# Shaping a minibinder against a Sphingobacterium protease

A tyrosine stood among isoleucines on the first helix of our target, offering a ring and a hydroxyl on a largely oily surface. The target was a PfpI-family intracellular protease from Sphingobacterium, possibly just one domain of it.

Target sequence: MSLFTKYIYTHIIMNKIAILAADGFKEIELKSPKIYLQNKGFQVDIVSPKDIEFVRSWNHFDWGPSYPIDVHLAEADPAVYEALILPGGTLSPDALRVLPKALDFIKHFIEQKKLIAAICHGAWPLVELDYVKGKRMTSVSNIRSDLKNAGAIWEDEAVIQDGNLISSRTPDDLEFFNSAVTAYLEEVTL

The starting minibinder had 64 residues in three helices.

Starting sequence: PSEDEQMAATFREMRKRMLRLRRDEGWSEDQLLAELDRELDQVQKRFGKSQEELKAHVFRLRNQ

Co-folded model of the target and the binder:
Amino acid sequence: MSLFTKYIYTHIIMNKIAILAADGFKEIELKSPKIYLQNKGFQVDIVSPKDIEFVRSWNHFDWGPSYPIDVHLAEADPAVYEALILPGGTLSPDALRVLPKALDFIKHFIEQKKLIAAICHGAWPLVELDYVKGKRMTSVSNIRSDLKNAGAIWEDEAVIQDGNLISSRTPDDLEFFNSAVTAYLEEVTL
Amino acid sequence: PSEDEQMAATFREMRKRMLRLRRDEGWSEDQLLAELDRELDQVQKRFGKSQEELKAHVFRLRNQ
């Protein structure tokens, strides 16, 4: 099999998707897109700054089950991923937004104009990167003012796509979120 | 449509087909690579491009 065919397969046909999460991610906002995309044939990795094998979810007002980490952030190469998903939960995005390695990982997707899909509080780290200025987007209402103060054009919709940025509000919007992400990924942007 | 638009549409259809083969028919990586290899030969003939020209074109489009 030629290196050319393998290059096309790896970079165009069969791409990996990263979900970046720290402890306290809202479980369904990671699990739902992961399962949905896996069922469509995509490879999905959980990337996390944790220094152990697991990252722990959050459900309502308490800790939820733990999920295996596929790649530790300290060792993660963002170049192998064609898309980034940022689930919410208050604790996880709050922790990620102050971690230089997490911000550097996200910055790759911004600089390479790769898909970034954020739901709920998931967009919080994007504020740190001056990425949201001028972008049409949504989120959970709790961070609306943060996004608007950072220059985003915030709207109350189930899903908004502005170029390579997809955003949604809460778990009720996951159907629309997953559909938009999948449609983007099934279209070659060449 | 431009050549870039035609080529992008062609790769988009190839991607959709490969994903369906994996998901719906359980094709292995080796099967997908073999099928992709055949389809890429047809793309080269259709657009009059060498492998290096197609690789450069794909790289350019993804970095715009």

Every structure and every effect on binding was a model's prediction, never a measurement. Each candidate was built from, and compared with, the best design up to that point, which we'll call the reference. Substitutions were always in the binder, and the residues they touched were the target's.

## 1. Positions 19 and 36

We began with L to H at both positions 19 and 36. L19, on the binder's first helix, rested on F42, while L36, on its second, lay against T5, I8, Y9 and I13.

With these adopted, the target was predicted to be held more tightly, and this became the reference. H36 kept the leucine's neighbors and added hydrogen bonds to the backbone of T5 and Y9. H19 spread onto the target's M14 and G41. Histidine probably suited these spots because its ring can both pack and hydrogen-bond.

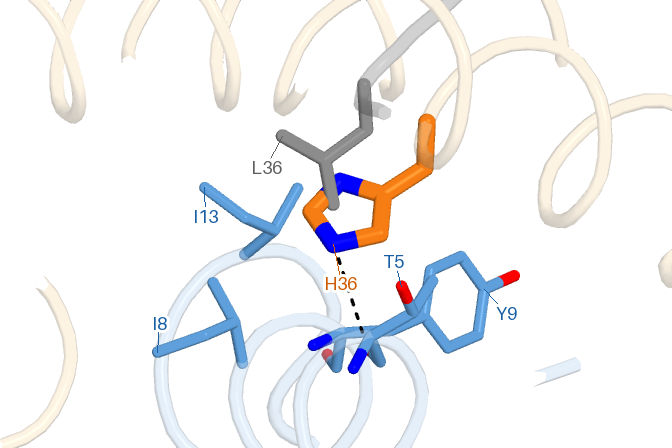
L to H at position 36 near T5, I8, Y9 and I13, with the old side chain gray, the new one orange and the target's residues blue. Each close-up shows one of several predicted models, with close polar atoms joined by dashes; the discussion ignores those that don't recur across predictions.

## 2. Positions 11, 36 and 62

Next came F to K at position 11, H to T at position 36 and R to L at position 62. F11 covered I8, I12, I13 and L190, H36 bonded to the target's first helix, and R62, on the binder's third helix, touched I12 and L190.

Engineered into the reference, these substitutions loosened predicted binding, so they were dropped. K11 lost I8 and I13, T36 lost those too along with the backbone bonds, and L62 met Y7 and I12. Poorer coverage of the isoleucines was a plausible cause.

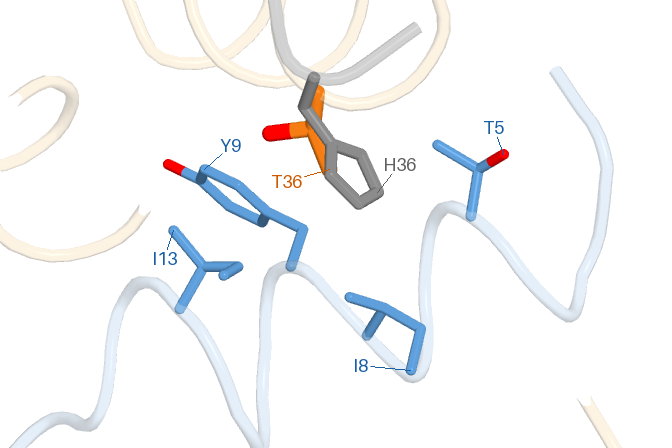
H to T at position 36, beside the target's T5, I8, Y9 and I13.

## 3. Positions 12, 32 and 33

This candidate carried R to Y at position 12, L to R at position 32 and L to I at position 33. R12 only grazed E186, E187 and T189. Both leucines touched Y9, and L33 also reached M1.

The takeaway was that predicted binding deteriorated sharply, and the reference stayed. The binder could not be placed reliably, so there were no contacts to explain why.

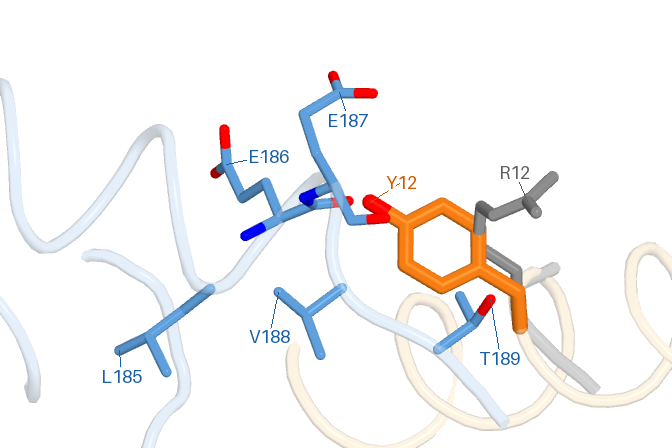
R to Y at position 12, overlaid on the reference's pose near target residues L185 to T189.

## 4. Positions 19 and 37

Here we had H to L at position 19 and D to S at position 37. H19 lay against the target's M14, G41 and F42, while D37 touched M1 and hydrogen-bonded to T5.

Had we adopted these, the expected hold on the target would have been far weaker. The binding geometry became uncertain. Since the starting design had carried L19, leucine alone was an incomplete explanation.

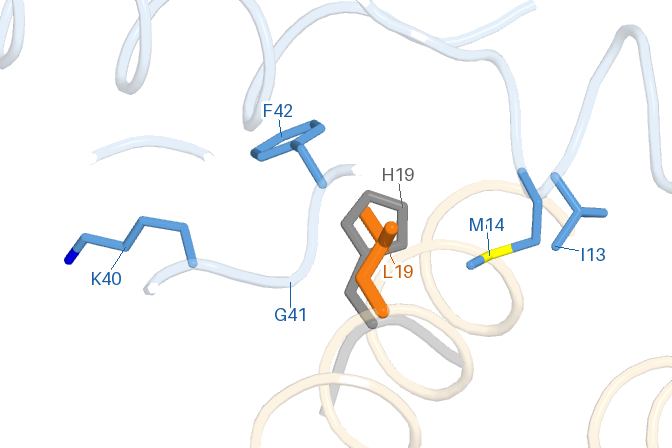
H to L at position 19, overlaid on the reference's pose near the target's M14, G41 and F42.

## 5. Positions 29 and 32

Then came E to N at position 29 and L to A at position 32. E29 hydrogen-bonded to Y9, and L32 leaned on the same tyrosine.

Built into the reference, the pair greatly loosened modelled binding and was discarded. N29 bonded to Q43 instead, while A32 still touched Y9. The shorter side chains probably held the tyrosine less well.

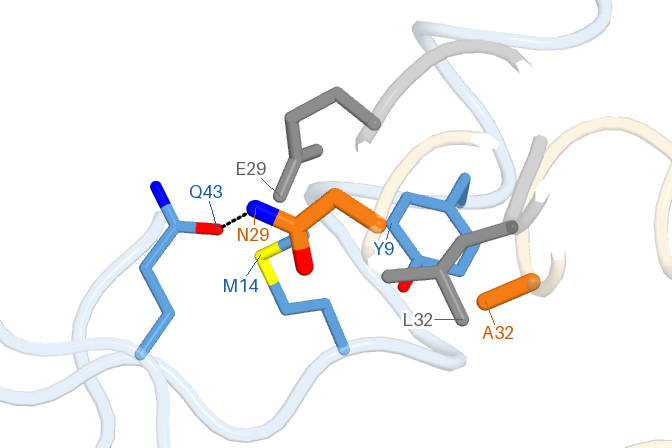
E to N at position 29 and L to A at position 32, with the target's Y9, M14 and Q43.

## 6. Positions 29 and 40

This candidate combined E to I at position 29 with L to A at position 40. E29 bonded to Y9, and L40 nestled against F4, T5 and I8.

The upshot was much poorer predicted binding, so neither was kept. No dependable complex emerged. Isoleucine cannot hydrogen-bond through its side chain, and alanine fills less space than leucine, so either could have contributed.

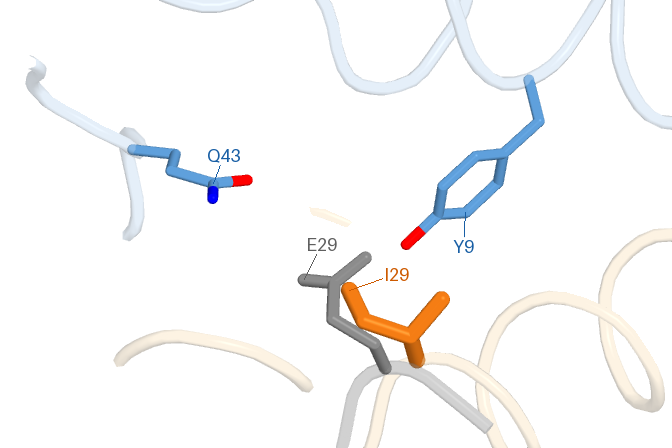
E to I at position 29, overlaid on the reference's pose near the target's Y9 and Q43.

## 7. Positions 11, 32 and 44

Now take F to T at position 11, L to F at position 32 and Q to E at position 44. F11 covered the isoleucine patch and L190, L32 touched Y9, and Q44 brushed F4.

With these in place, the target was predicted to be held far more weakly, and we kept the reference. The model found no convincing arrangement. As with lysine earlier, losing a large hydrophobic ring at position 11 may have hurt.

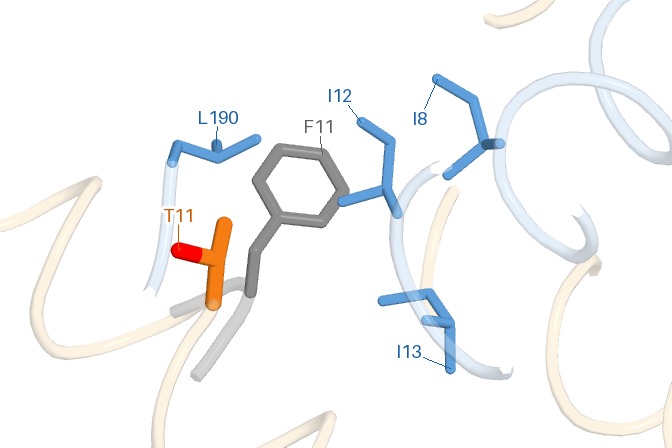
F to T at position 11, overlaid on the reference's pose near the target's I8, I12, I13 and L190.

## 8. Positions 14, 15 and 37

Next were M to L at position 14, R to I at position 15 and D to R at position 37. The binder's M14 and R15 touched I13, and R15 also salt-bridged to E82 and bonded to the backbone of L185 and V188. D37 met M1 and T5.

Introduced together, these severely loosened computed binding and were set aside. The binder's placement was unresolved, but isoleucine could supply none of arginine's polar links, making it a reasonable suspect.

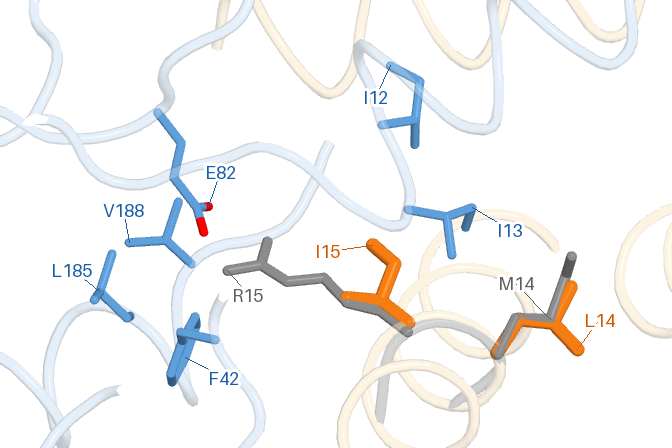
R to I at position 15 and M to L at position 14, overlaid on the reference's pose near the target's I13, E82, L185 and V188.

## 9. Positions 18 and 54

This candidate had M to N at position 18 and L to I at position 54. M18 touched the target's I13 and M14, and L54, on the third helix, rested on F4.

The takeaway was that predicted binding improved, giving us a new reference. N18 retained only I13, and I54 stayed on F4. Nearby, R15 traded its backbone bond with V188 for one with I12, K16 reached L190 and H19 bonded to N15. The substituted residues' own contacts did not explain the gain.

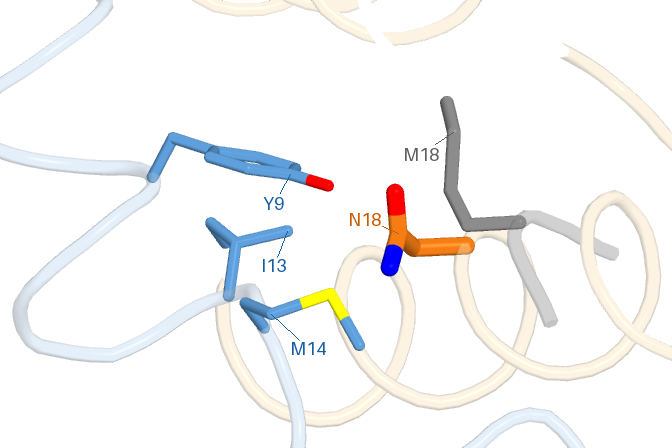
M to N at position 18, beside the target's Y9, I13 and M14.

## 10. Positions 33, 37 and 52

Then came L to Y at position 33, D to I at position 37 and E to D at position 52. L33 touched M1 and Y9, D37 bonded to T5, and E52 had no lasting target contact.

Once these were adopted, the modelled hold on the target was tighter, and this became the reference. Y33 lay across T5, K6 and Y9 and bonded to the backbone of K6. I37 merely skimmed T5, and D52 stayed clear. Elsewhere, N18 bonded to Y9 and R22 to Q43. Tyrosine's broad ring and hydroxyl were the likeliest help, though never tested alone.

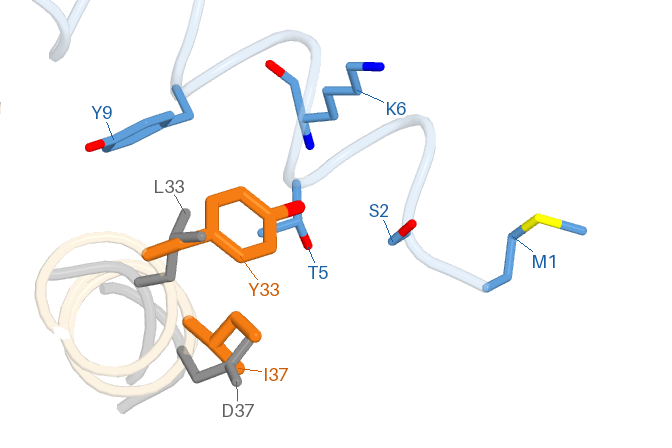
L to Y at position 33 and D to I at position 37, with the target's M1, T5, K6 and Y9.

## 11. Positions 19, 32 and 36

Here we had H to T at position 19, L to Y at position 32 and H to I at position 36. H19 now bonded to the backbone of K40 and G41, H36 bonded to that of T5 and Y9, and L32 grazed Y9.

Engineered into the reference, these greatly loosened predicted binding and were dropped. No trustworthy complex formed in the model, perhaps because both histidine anchors went at once.

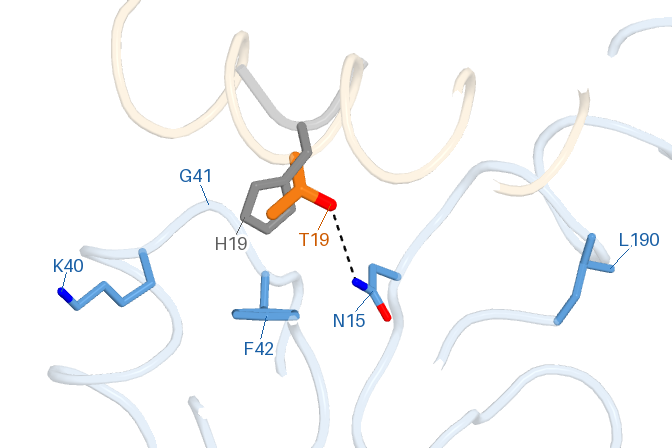
H to T at position 19, beside the target's K40, G41, F42 and L190.

## 12. Positions 14 and 33

Next came M to W at position 14 and Y to E at position 33. The binder's M14 touched I13, while Y33 spanned T5, K6 and Y9.

The verdict was much worse computed binding, and the reference stood. W14 still touched I13, but E33 met only M1 and Y9 and made no bond to K6. Glutamate was probably a poor replacement for the ring's packing surface.

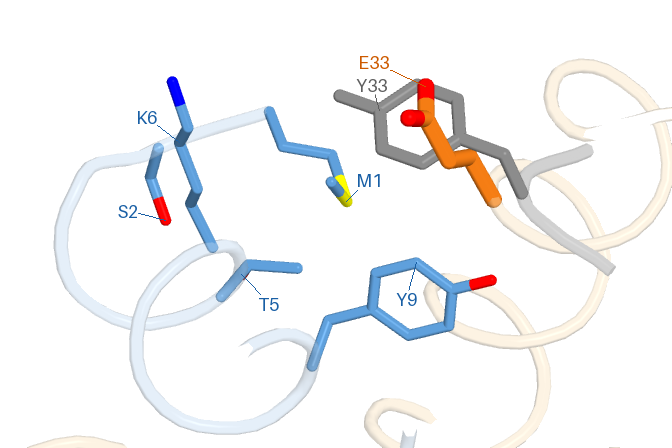
Y to E at position 33, beside the target's M1, T5, K6 and Y9.

## 13. Positions 19 and 29

This candidate paired H to S at position 19 with E to N at position 29. H19 gripped the K40 to F42 stretch and touched L190, and E29 bonded to Y9 and Q43.

Had these been adopted, the predicted hold would have been far weaker. The model could not settle on a binding mode, possibly because the shorter side chains fell short of their partners.

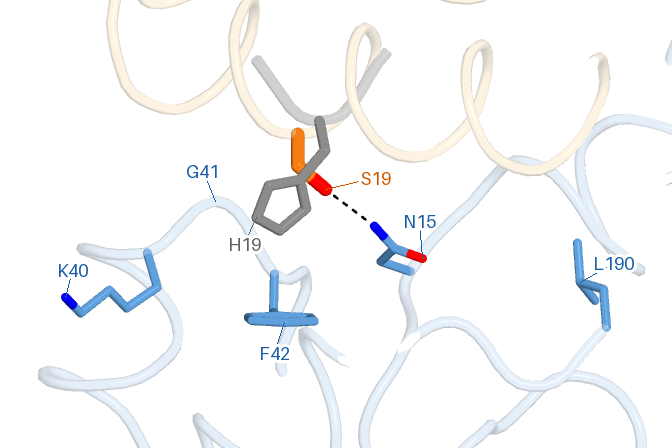
H to S at position 19, beside the target's K40, G41, F42 and L190.

## 14. Positions 33 and 59

Now consider Y to N at position 33 and F to L at position 59. Y33 covered T5, K6 and Y9, whereas F59 only brushed Y7.

Placed in the reference, the pair sharply loosened expected binding and was discarded. N33 touched only M1, while L59 still brushed Y7. That pointed toward position 33, where asparagine seemed too small and polar to cover the helix.

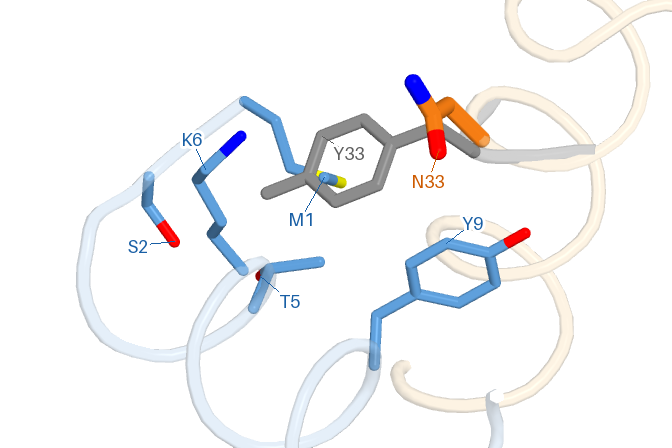
Y to N at position 33, beside the target's M1, T5, K6 and Y9.

## 15. Positions 23 and 36

Then we had R to W at position 23 and H to M at position 36. R23 rested on K40 and G41, and H36 sat against T5, I8 and Y9.

The takeaway was a steep decline in predicted binding, so neither was kept. The complex was too uncertain to read. Tryptophan's bulk or the loss of histidine's backbone bonds might have been responsible.

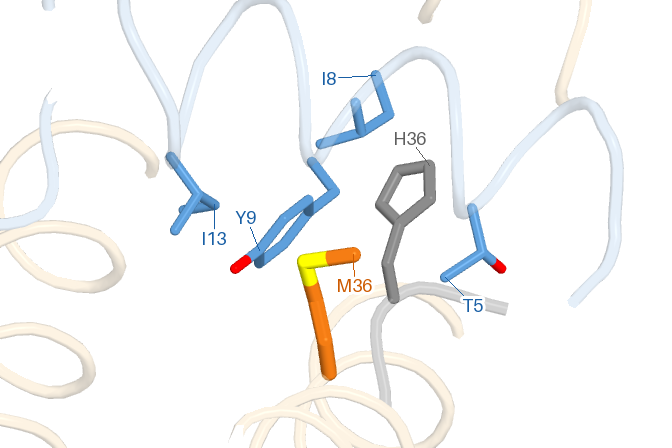
H to M at position 36, beside the target's T5, I8, Y9 and I13.

## 16. Positions 15 and 59

This candidate carried R to Y at position 15 and F to Y at position 59. R15 salt-bridged to E82, bonded to the backbone of I12 and T189, and touched I13 and L190. F59 skimmed Y7.

With these adopted, the target was predicted to be held far more weakly, so the reference remained. Y15 touched I13 and N15 and hydrogen-bonded to E82, but lacked the charge and the backbone bonds, which probably mattered. Y59 made no consistent contact.

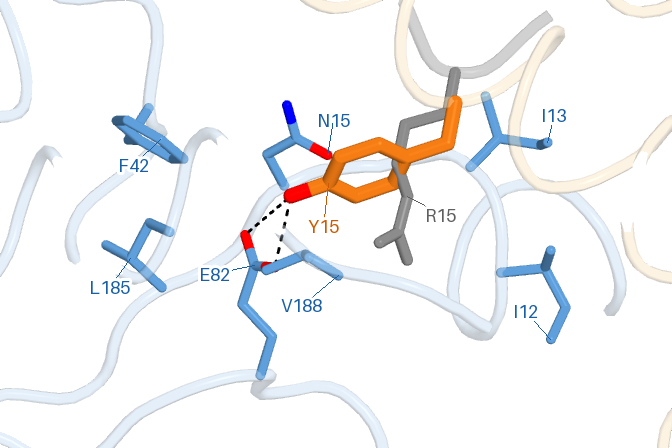
R to Y at position 15, beside the target's I12, I13, N15 and E82.

## What this target wanted

The best design was candidate 10, which also inherited the substitutions of candidates 1 and 9. It had a confidently modelled interface and was predicted to bind far better than the start.

Final sequence: PSEDEQMAATFREMRKRNHRLRRDEGWSEDQLYAEHIRELDQVQKRFGKSQDEIKAHVFRLRNQ

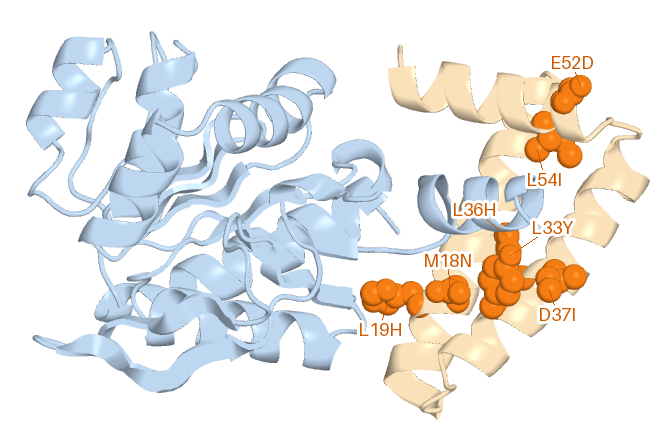
The whole final complex, with the target pale blue, the binder pale orange and side chains that differ from the start as orange spheres.

Because substitutions always came in groups, the lessons for single positions were inferences. The predictions favored hydrophobic coverage of the target's first helix, with the binder's F11 and V58 over I8 and I12, and its L40 and I54 against F4. They also favored rings that both packed and bonded to the target's backbone: H36 at T5 and Y9, Y33 at K6, and H19 at K40 and G41. Among polar side chains, they favored a long, positive R15 reaching the target's E82, and E29 joining N18 in bonding to its Y9.

The predictions argued against small or polar replacements at binder positions 11 and 40, glutamate or asparagine at 33, and giving up either histidine, R15 or E29. Every candidate that altered L32 also fared badly. Overall, the favored binder covered the oily helix and secured it with well-placed hydrogen bonds.